# Side-chain replacements in a nanobody against an archaeal zinc ribbon protein

A helical methionine, contacted by both CDR1 and CDR3 of the starting nanobody, was the most distinctive residue of this site on a putative zinc ribbon domain-containing protein from Archaea. All structures and binding effects were computed, not measured, and may be mistaken.

Target sequence: MVDCESCGMPMEKLGDFGGGKMENRFCVHCCDGEGNLKSREEVRSGMARFMMSPEGETMLGRKIESIEEAEKLAEAHMSNMPAWKD

Starting nanobody: QVQLVESGGGLVQAGGSLRLSCTASGRTPNDFLMAWFRQAPGKEREFLATVVLADDSTYYMDSVKGRFTISRDKGKNTVYLQMDSLKPEDTAVYYCTANSSPLPVSFYWGQGTQVTVSS

A model of the two together, with the target as the first chain:
């Protein structure tokens, strides 16, 4: 089991890996359909949308009302990830 | 395998304090957040507090705000719940949870630790 270098998701099953390729450093959520890592902005936007969804509200214990707030949280997390730290 | 292990539960008198600990093993310390939930007999599991690990921001359920404090030890992948001014209504099994990323991924749940507050 390895962690996605973009978001931290543990990858274990083939379907967890971008493009279904176990050599991929990145997970299915952070990759396009070809298994290529999305842009930083696309990954951040996806995280923000998830945090604002009902599932994200459950995870956070509150509703985030602002996309700007959600993107700040996503960026704080991404800044610690191997793919995105400078 | 990721495992969350809670400890620090027990019996305490009303007005007392307990500190719960939760350690995540088999994970790096780069998870997105950790949280505490509880479940009293016959009731649904309820959210209590969360901490976002990248910036240490916290959020609390109103009923415990001011009495409970979530914190963590960055170097040990450990989160704490300090519970003060305990009431019999706080009697429940307390669960630690973790999310690895702010994406649709699995929650990890601990086995729970019993907290019993006597009057």

That methionine was the target's Met59. Numbering ran sequentially along each chain, not by an antibody scheme. Each mutant was built on, and compared with, the incumbent, the best design so far.

## 1. Positions 27 and 32

Threonine in place of Arg27, with isoleucine in place of Phe32, made predicted binding far weaker. No reliable pose emerged. In CDR1, arginine had formed a salt bridge with target Asp3, and phenylalanine had lain against target Met51, Met59, Leu60 and His77. Either loss could have mattered.

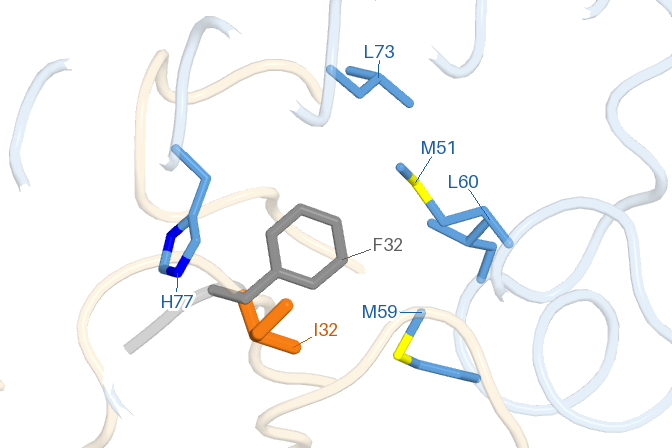
Isoleucine in place of Phe32, overlaid on the earlier pose near target Met51, Met59 and His77, with the old side chain gray, the new orange and target residues blue. In every panel, a dashed line is a polar contact in that particular model; the text goes by what most predictions agree on, which may be fewer bonds.

## 2. Positions 100 and 104

Glycine in place of Ser100 and isoleucine in place of Pro104, applied to CDR3, yielded a tighter predicted binder, the new incumbent. Isoleucine met target Met9, giving up proline's contacts with target His29 and Phe50, while glycine only grazed the surface. Binder Leu103 and Val105 found new contacts, suggesting that the loop had resettled.

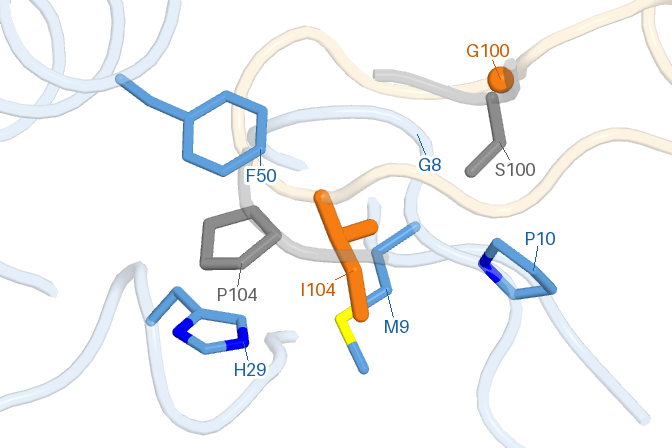
Glycine for Ser100 and isoleucine for Pro104, near target Met9, His29 and Phe50.

## 3. Positions 103 and 105

Tyrosine in place of Leu103 and phenylalanine in place of Val105, set against the incumbent, left the predicted advantage with the incumbent. Tyrosine kept leucine's contacts with target Cys7, His29, Gly46 and Met47, adding Cys30. Phenylalanine shifted from target Phe50 and Glu55 to Thr58 and Met59. The rings may have fitted less comfortably than branched chains.

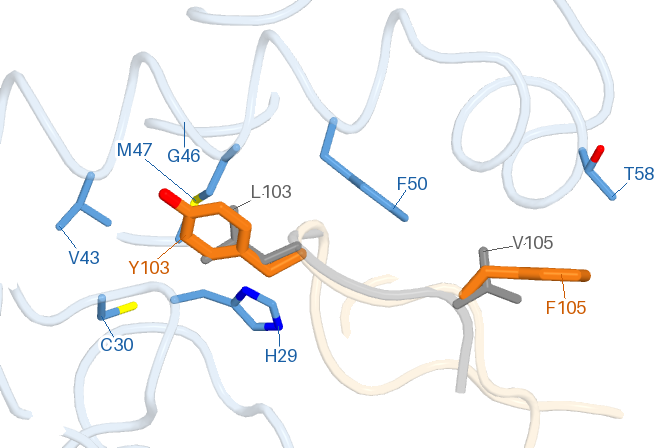
Tyrosine for Leu103 and phenylalanine for Val105, near target His29, Met47 and Thr58.

## 4. Positions 52 and 55

Isoleucine in place of Val52, with valine in place of Asp55, made predicted binding stronger, and both were retained. In CDR2, the longer isoleucine rested against target Leu60 and Leu73, which Val52 had only brushed. Val55 remained peripheral but removed a charge near target Leu73. Both plausibly suited this nonpolar patch.

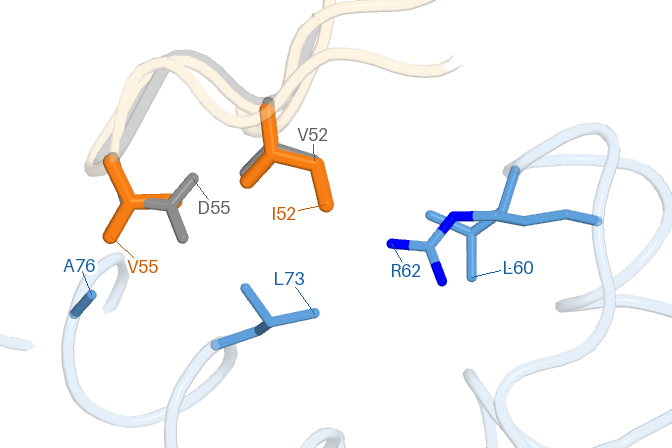
Isoleucine for Val52 and valine for Asp55, near target Leu60, Leu73 and Ala76.

## 5. Positions 30 and 107

Glycine in place of Asn30 and alanine in place of Phe107 yielded a looser predicted binder. CDR1 lost a light touch on target His77, Asn80 and Met81, and CDR3 lost a ring against target Met59. Binder Asp31 also approached target Asp3, a possible repulsion.

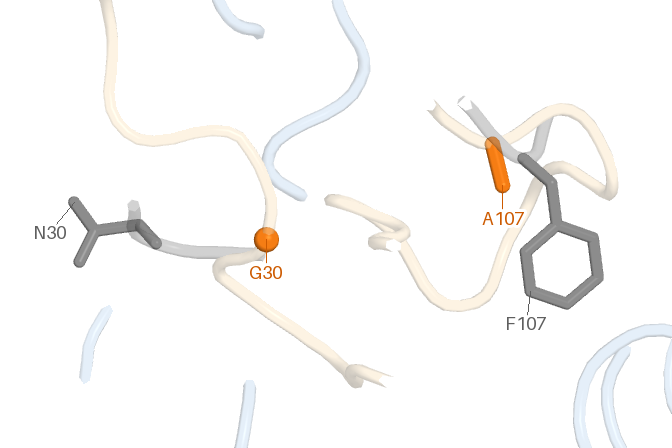
Glycine for Asn30 and alanine for Phe107, with the old binder overlaid on the new pose and no target residue close enough to draw.

## 6. Positions 100 and 106

Serine in place of Gly100 and leucine in place of Ser106, compared with the incumbent, gave a predicted near tie, and neither was kept. Serine hydrogen-bonded to the backbone of target Gly8 and leucine settled against target Pro10, but binder Leu103 left target Gly46. Gains and losses may have cancelled.

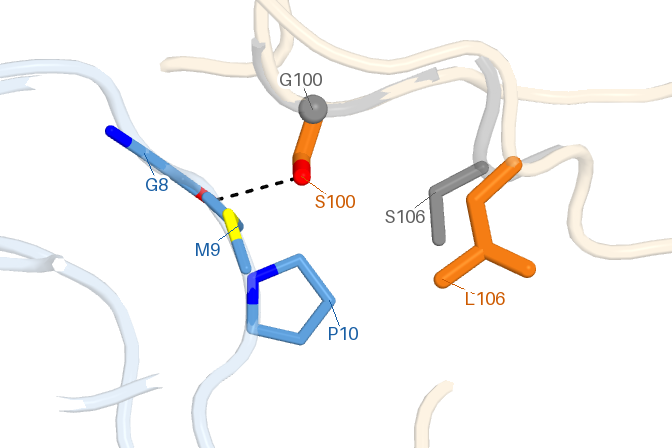
Serine for Gly100 and leucine for Ser106, near target Gly8, Met9 and Pro10.

## 7. Positions 59 and 101

Aspartate in place of Tyr59, with asparagine in place of Ser101, made predicted binding much weaker. In CDR2, aspartate gained a salt bridge with target Arg62 but lost tyrosine's contact with target Gly61. Asparagine added target Gly8 to serine's partners, Cys7 and Met9. These contacts did not explain so large a decline.

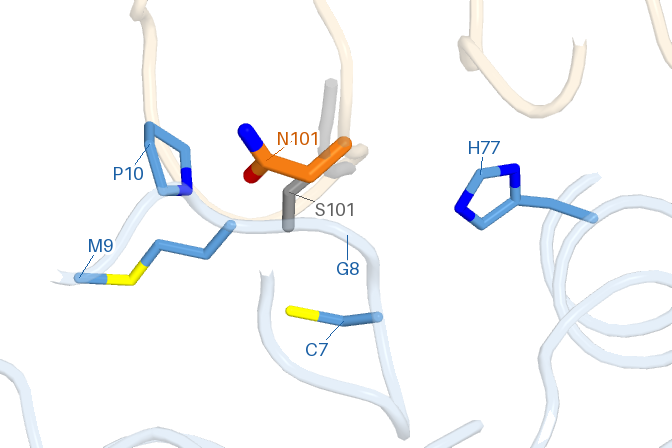
Asparagine for Ser101, near target Cys7, Gly8 and Met9.

## 8. Positions 103 and 107

Proline in place of Leu103 and alanine in place of Phe107 yielded a far looser predicted binder. Of leucine's target partners, proline retained only His29. Alanine again fell short of target Met59, which binder Phe32 also left. Reduced nonpolar packing was the likely cause.

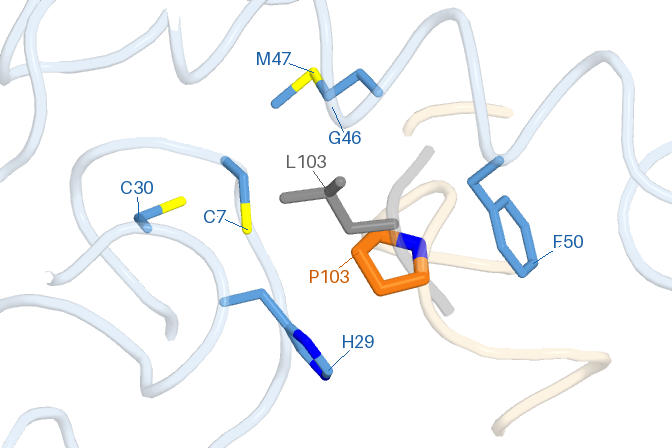
Proline for Leu103, near target Cys7, His29 and Met47.

## 9. Positions 27 and 102

Proline in place of Arg27 and alanine in place of Pro102, weighed against the incumbent, gave the incumbent a large predicted advantage. The salt bridge to target Asp3 vanished. Alanine kept target Met47 but no longer reached Met51 or His77, probably leaving that surface underfilled.

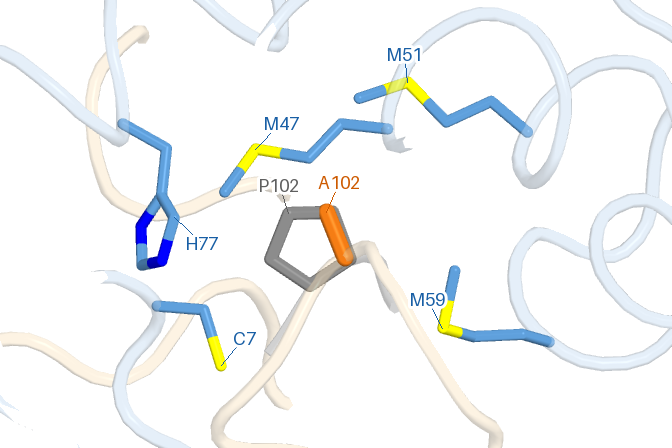
Alanine for Pro102, near target Met47, Met51 and His77.

## 10. Positions 52 and 101

Lysine in place of Ile52, with tyrosine in place of Ser101, made predicted binding far weaker. The complex could not be modelled with confidence. Lysine may have brought an unwelcome charge to target Leu60 and Leu73, and tyrosine may have crowded target Cys7 and Met9.

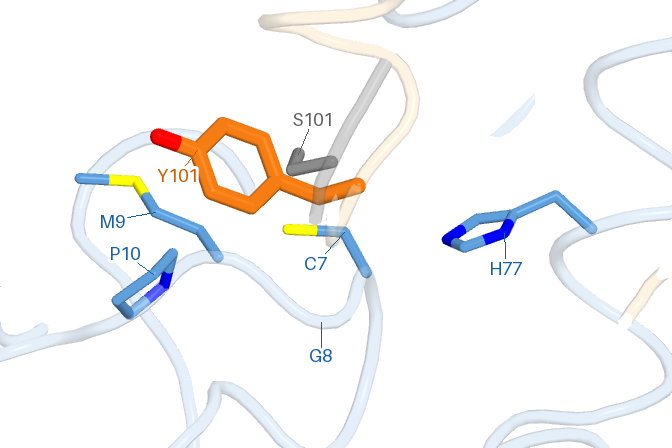
Tyrosine for Ser101, near target Cys7, Gly8 and Met9.

## 11. Positions 30 and 102

Histidine in place of Asn30 and asparagine in place of Pro102 yielded a looser predicted binder. Histidine gained a hydrogen bond to the backbone of target Asn80 and a firmer contact with Met81. Asparagine preserved proline's contacts, but its polar amide perhaps suited target Met47 and Met51 poorly.

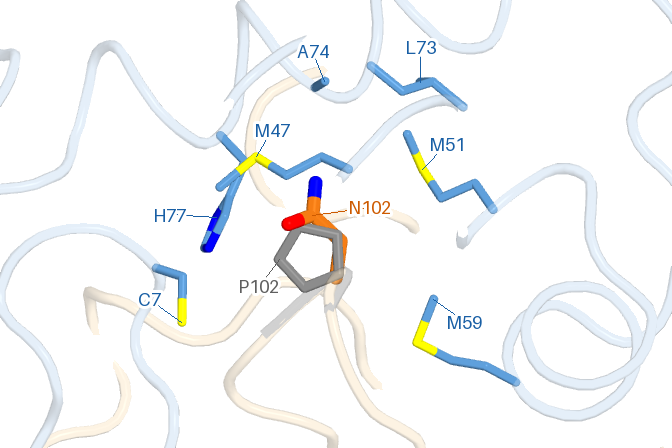
Asparagine for Pro102, near target Met47, Met51 and His77.

## 12. Positions 28 and 105

Lysine in place of Thr28 and leucine in place of Val105, set against the incumbent, gave the mutant the predicted advantage, and both were carried forward. CDR1 position 28 made no lasting contact before or after. Leucine left target Phe50 and Glu55 for Thr58 while keeping Met59, and binder Leu33 regained target Leu60. Better packing along this helix was a plausible explanation.

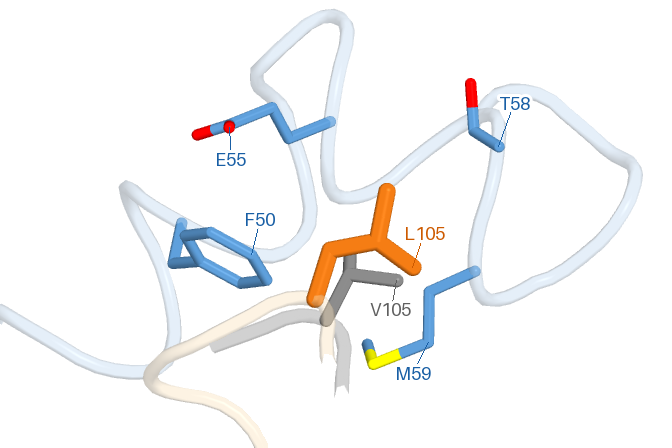
Leucine for Val105, near target Phe50, Thr58 and Met59.

## 13. Positions 30 and 105

Glycine in place of Asn30, with alanine in place of Leu105, made predicted binding much weaker. Glycine lost target Met81, although binder Asp31 took up that contact. Alanine touched target Glu55 and was apparently too short for Thr58 and Met59.

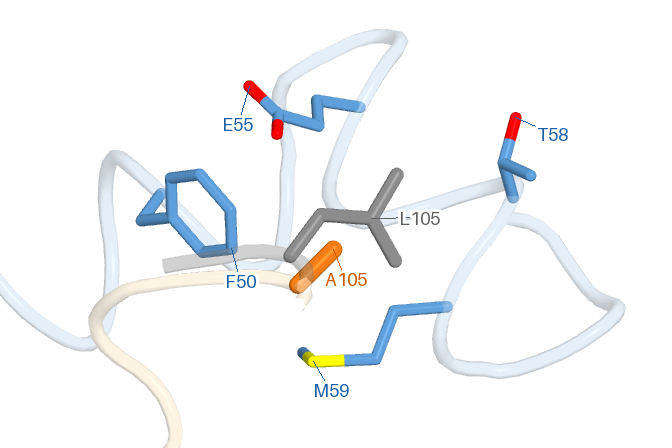
Alanine for Leu105, near target Glu55, Thr58 and Met59.

## 14. Positions 54 and 103

Histidine in place of Ala54 and lysine in place of Leu103 yielded a looser predicted binder. In CDR2, histidine exchanged target Ala76 for Asn80. Lysine hydrogen-bonded to the backbone of target His29 and reached Cys30 but lost Gly46. Its charge may have been costly beside target Met47.

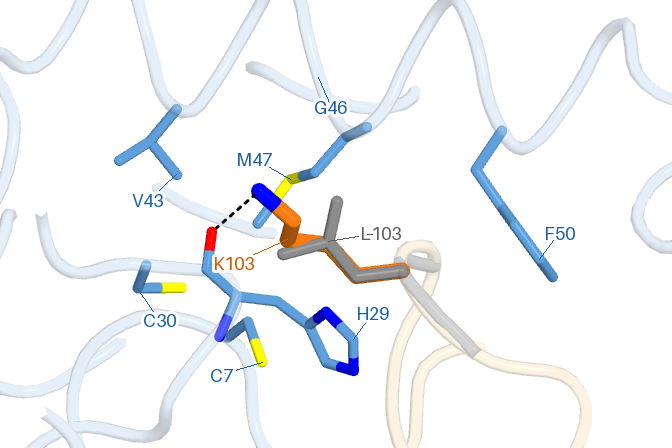
Lysine for Leu103, near target His29, Cys30 and Met47.

## 15. Positions 99 and 103

Serine in place of Asn99 and phenylalanine in place of Leu103, compared with the incumbent, left the incumbent far ahead in predicted binding. Phenylalanine added target Cys30 and Phe50, but serine only skimmed target Met59, which binder Phe32 and Leu105 both left. The ring's extra contacts may have come at the expense of the surrounding fit.

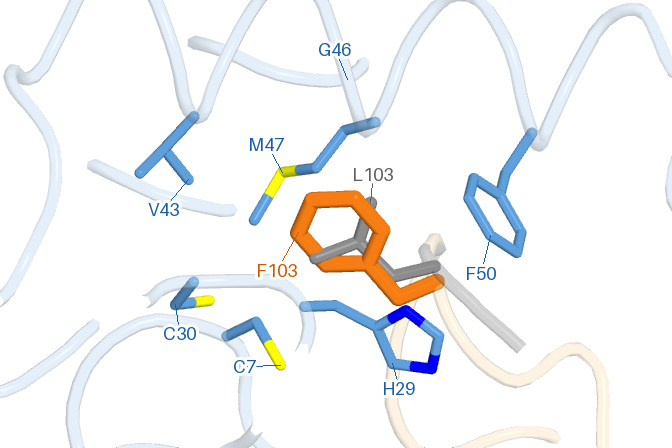
Phenylalanine for Leu103, near target Cys30, Met47 and Phe50.

## 16. Positions 59 and 104

Arginine in place of Tyr59, with asparagine in place of Ile104, made predicted binding weaker. Arginine hydrogen-bonded to the backbone of target Gly61 but put a like charge beside target Arg62. Asparagine added target His29, yet was probably a poorer partner than isoleucine for target Met9.

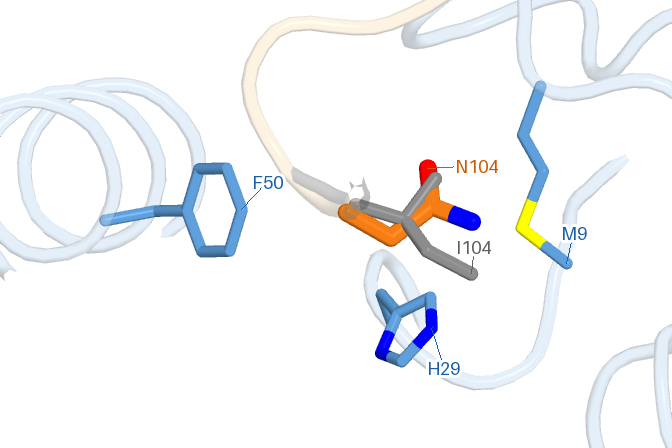
Asparagine for Ile104, near target Met9, His29 and Phe50.

## 17. Positions 54 and 55

Leucine in place of Ala54 and histidine in place of Val55 yielded a far looser predicted binder. Leucine extended from target Ala76 to Asn80, while histidine stayed peripheral. Binder Ile52 lost target Leu60 and Leu73, suggesting that the added bulk had displaced CDR2.

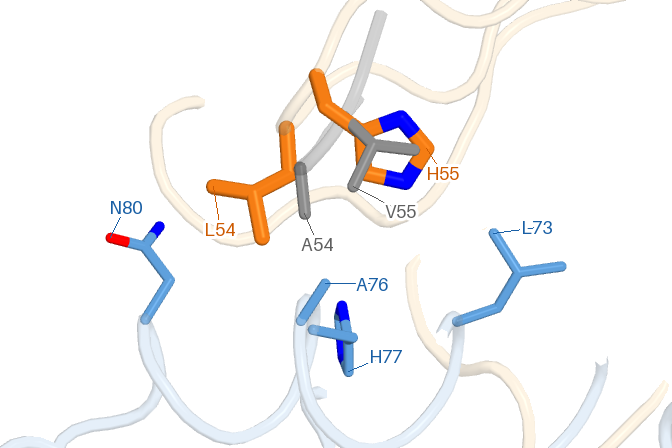
Leucine for Ala54 and histidine for Val55, near target Leu73, Ala76 and Asn80.

## The best design and the target's preferences

Mutant 12 was best overall, with a confidently modelled interface and far stronger predicted binding than the start. It carried Lys28, Ile52, Val55, Gly100, Ile104 and Leu105.

Final nanobody: QVQLVESGGGLVQAGGSLRLSCTASGRKPNDFLMAWFRQAPGKEREFLATVILAVDSTYYMDSVKGRFTISRDKGKNTVYLQMDSLKPEDTAVYYCTANGSPLILSFYWGQGTQVTVSS

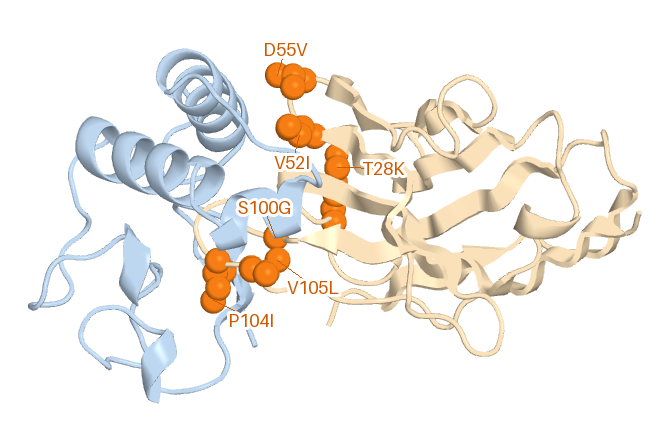
The final complex, with the target pale blue, the binder pale orange and side chains differing from the start as orange spheres.

Because replacements came in pairs, individual preferences remained inferences. The predictions favored nonpolar coverage of the target's methionines: binder Phe32, Leu33, Leu105 and Phe107 around Met59, Pro102 against Met47 and Met51, Leu103 between Cys7 and Met47, and Ile104 on Met9. They also favored binder Ile52 against target Leu60 and Leu73. Among more polar residues, they favored keeping binder Arg27 paired with target Asp3, Asn30 by Met81, Tyr59 by Gly61 and Arg62, and Asn99 by Met59.

The predictions favored small side chains at binder positions 54 and 101. They disfavored rings at 103, charges at 52, 59 and 103, amides at 102 and 104, and truncation to alanine at 102, 105 and 107. No mutant that gained a hydrogen bond or salt bridge was predicted to bind better, whereas every improved mutant brought a branched nonpolar side chain against a target methionine or leucine.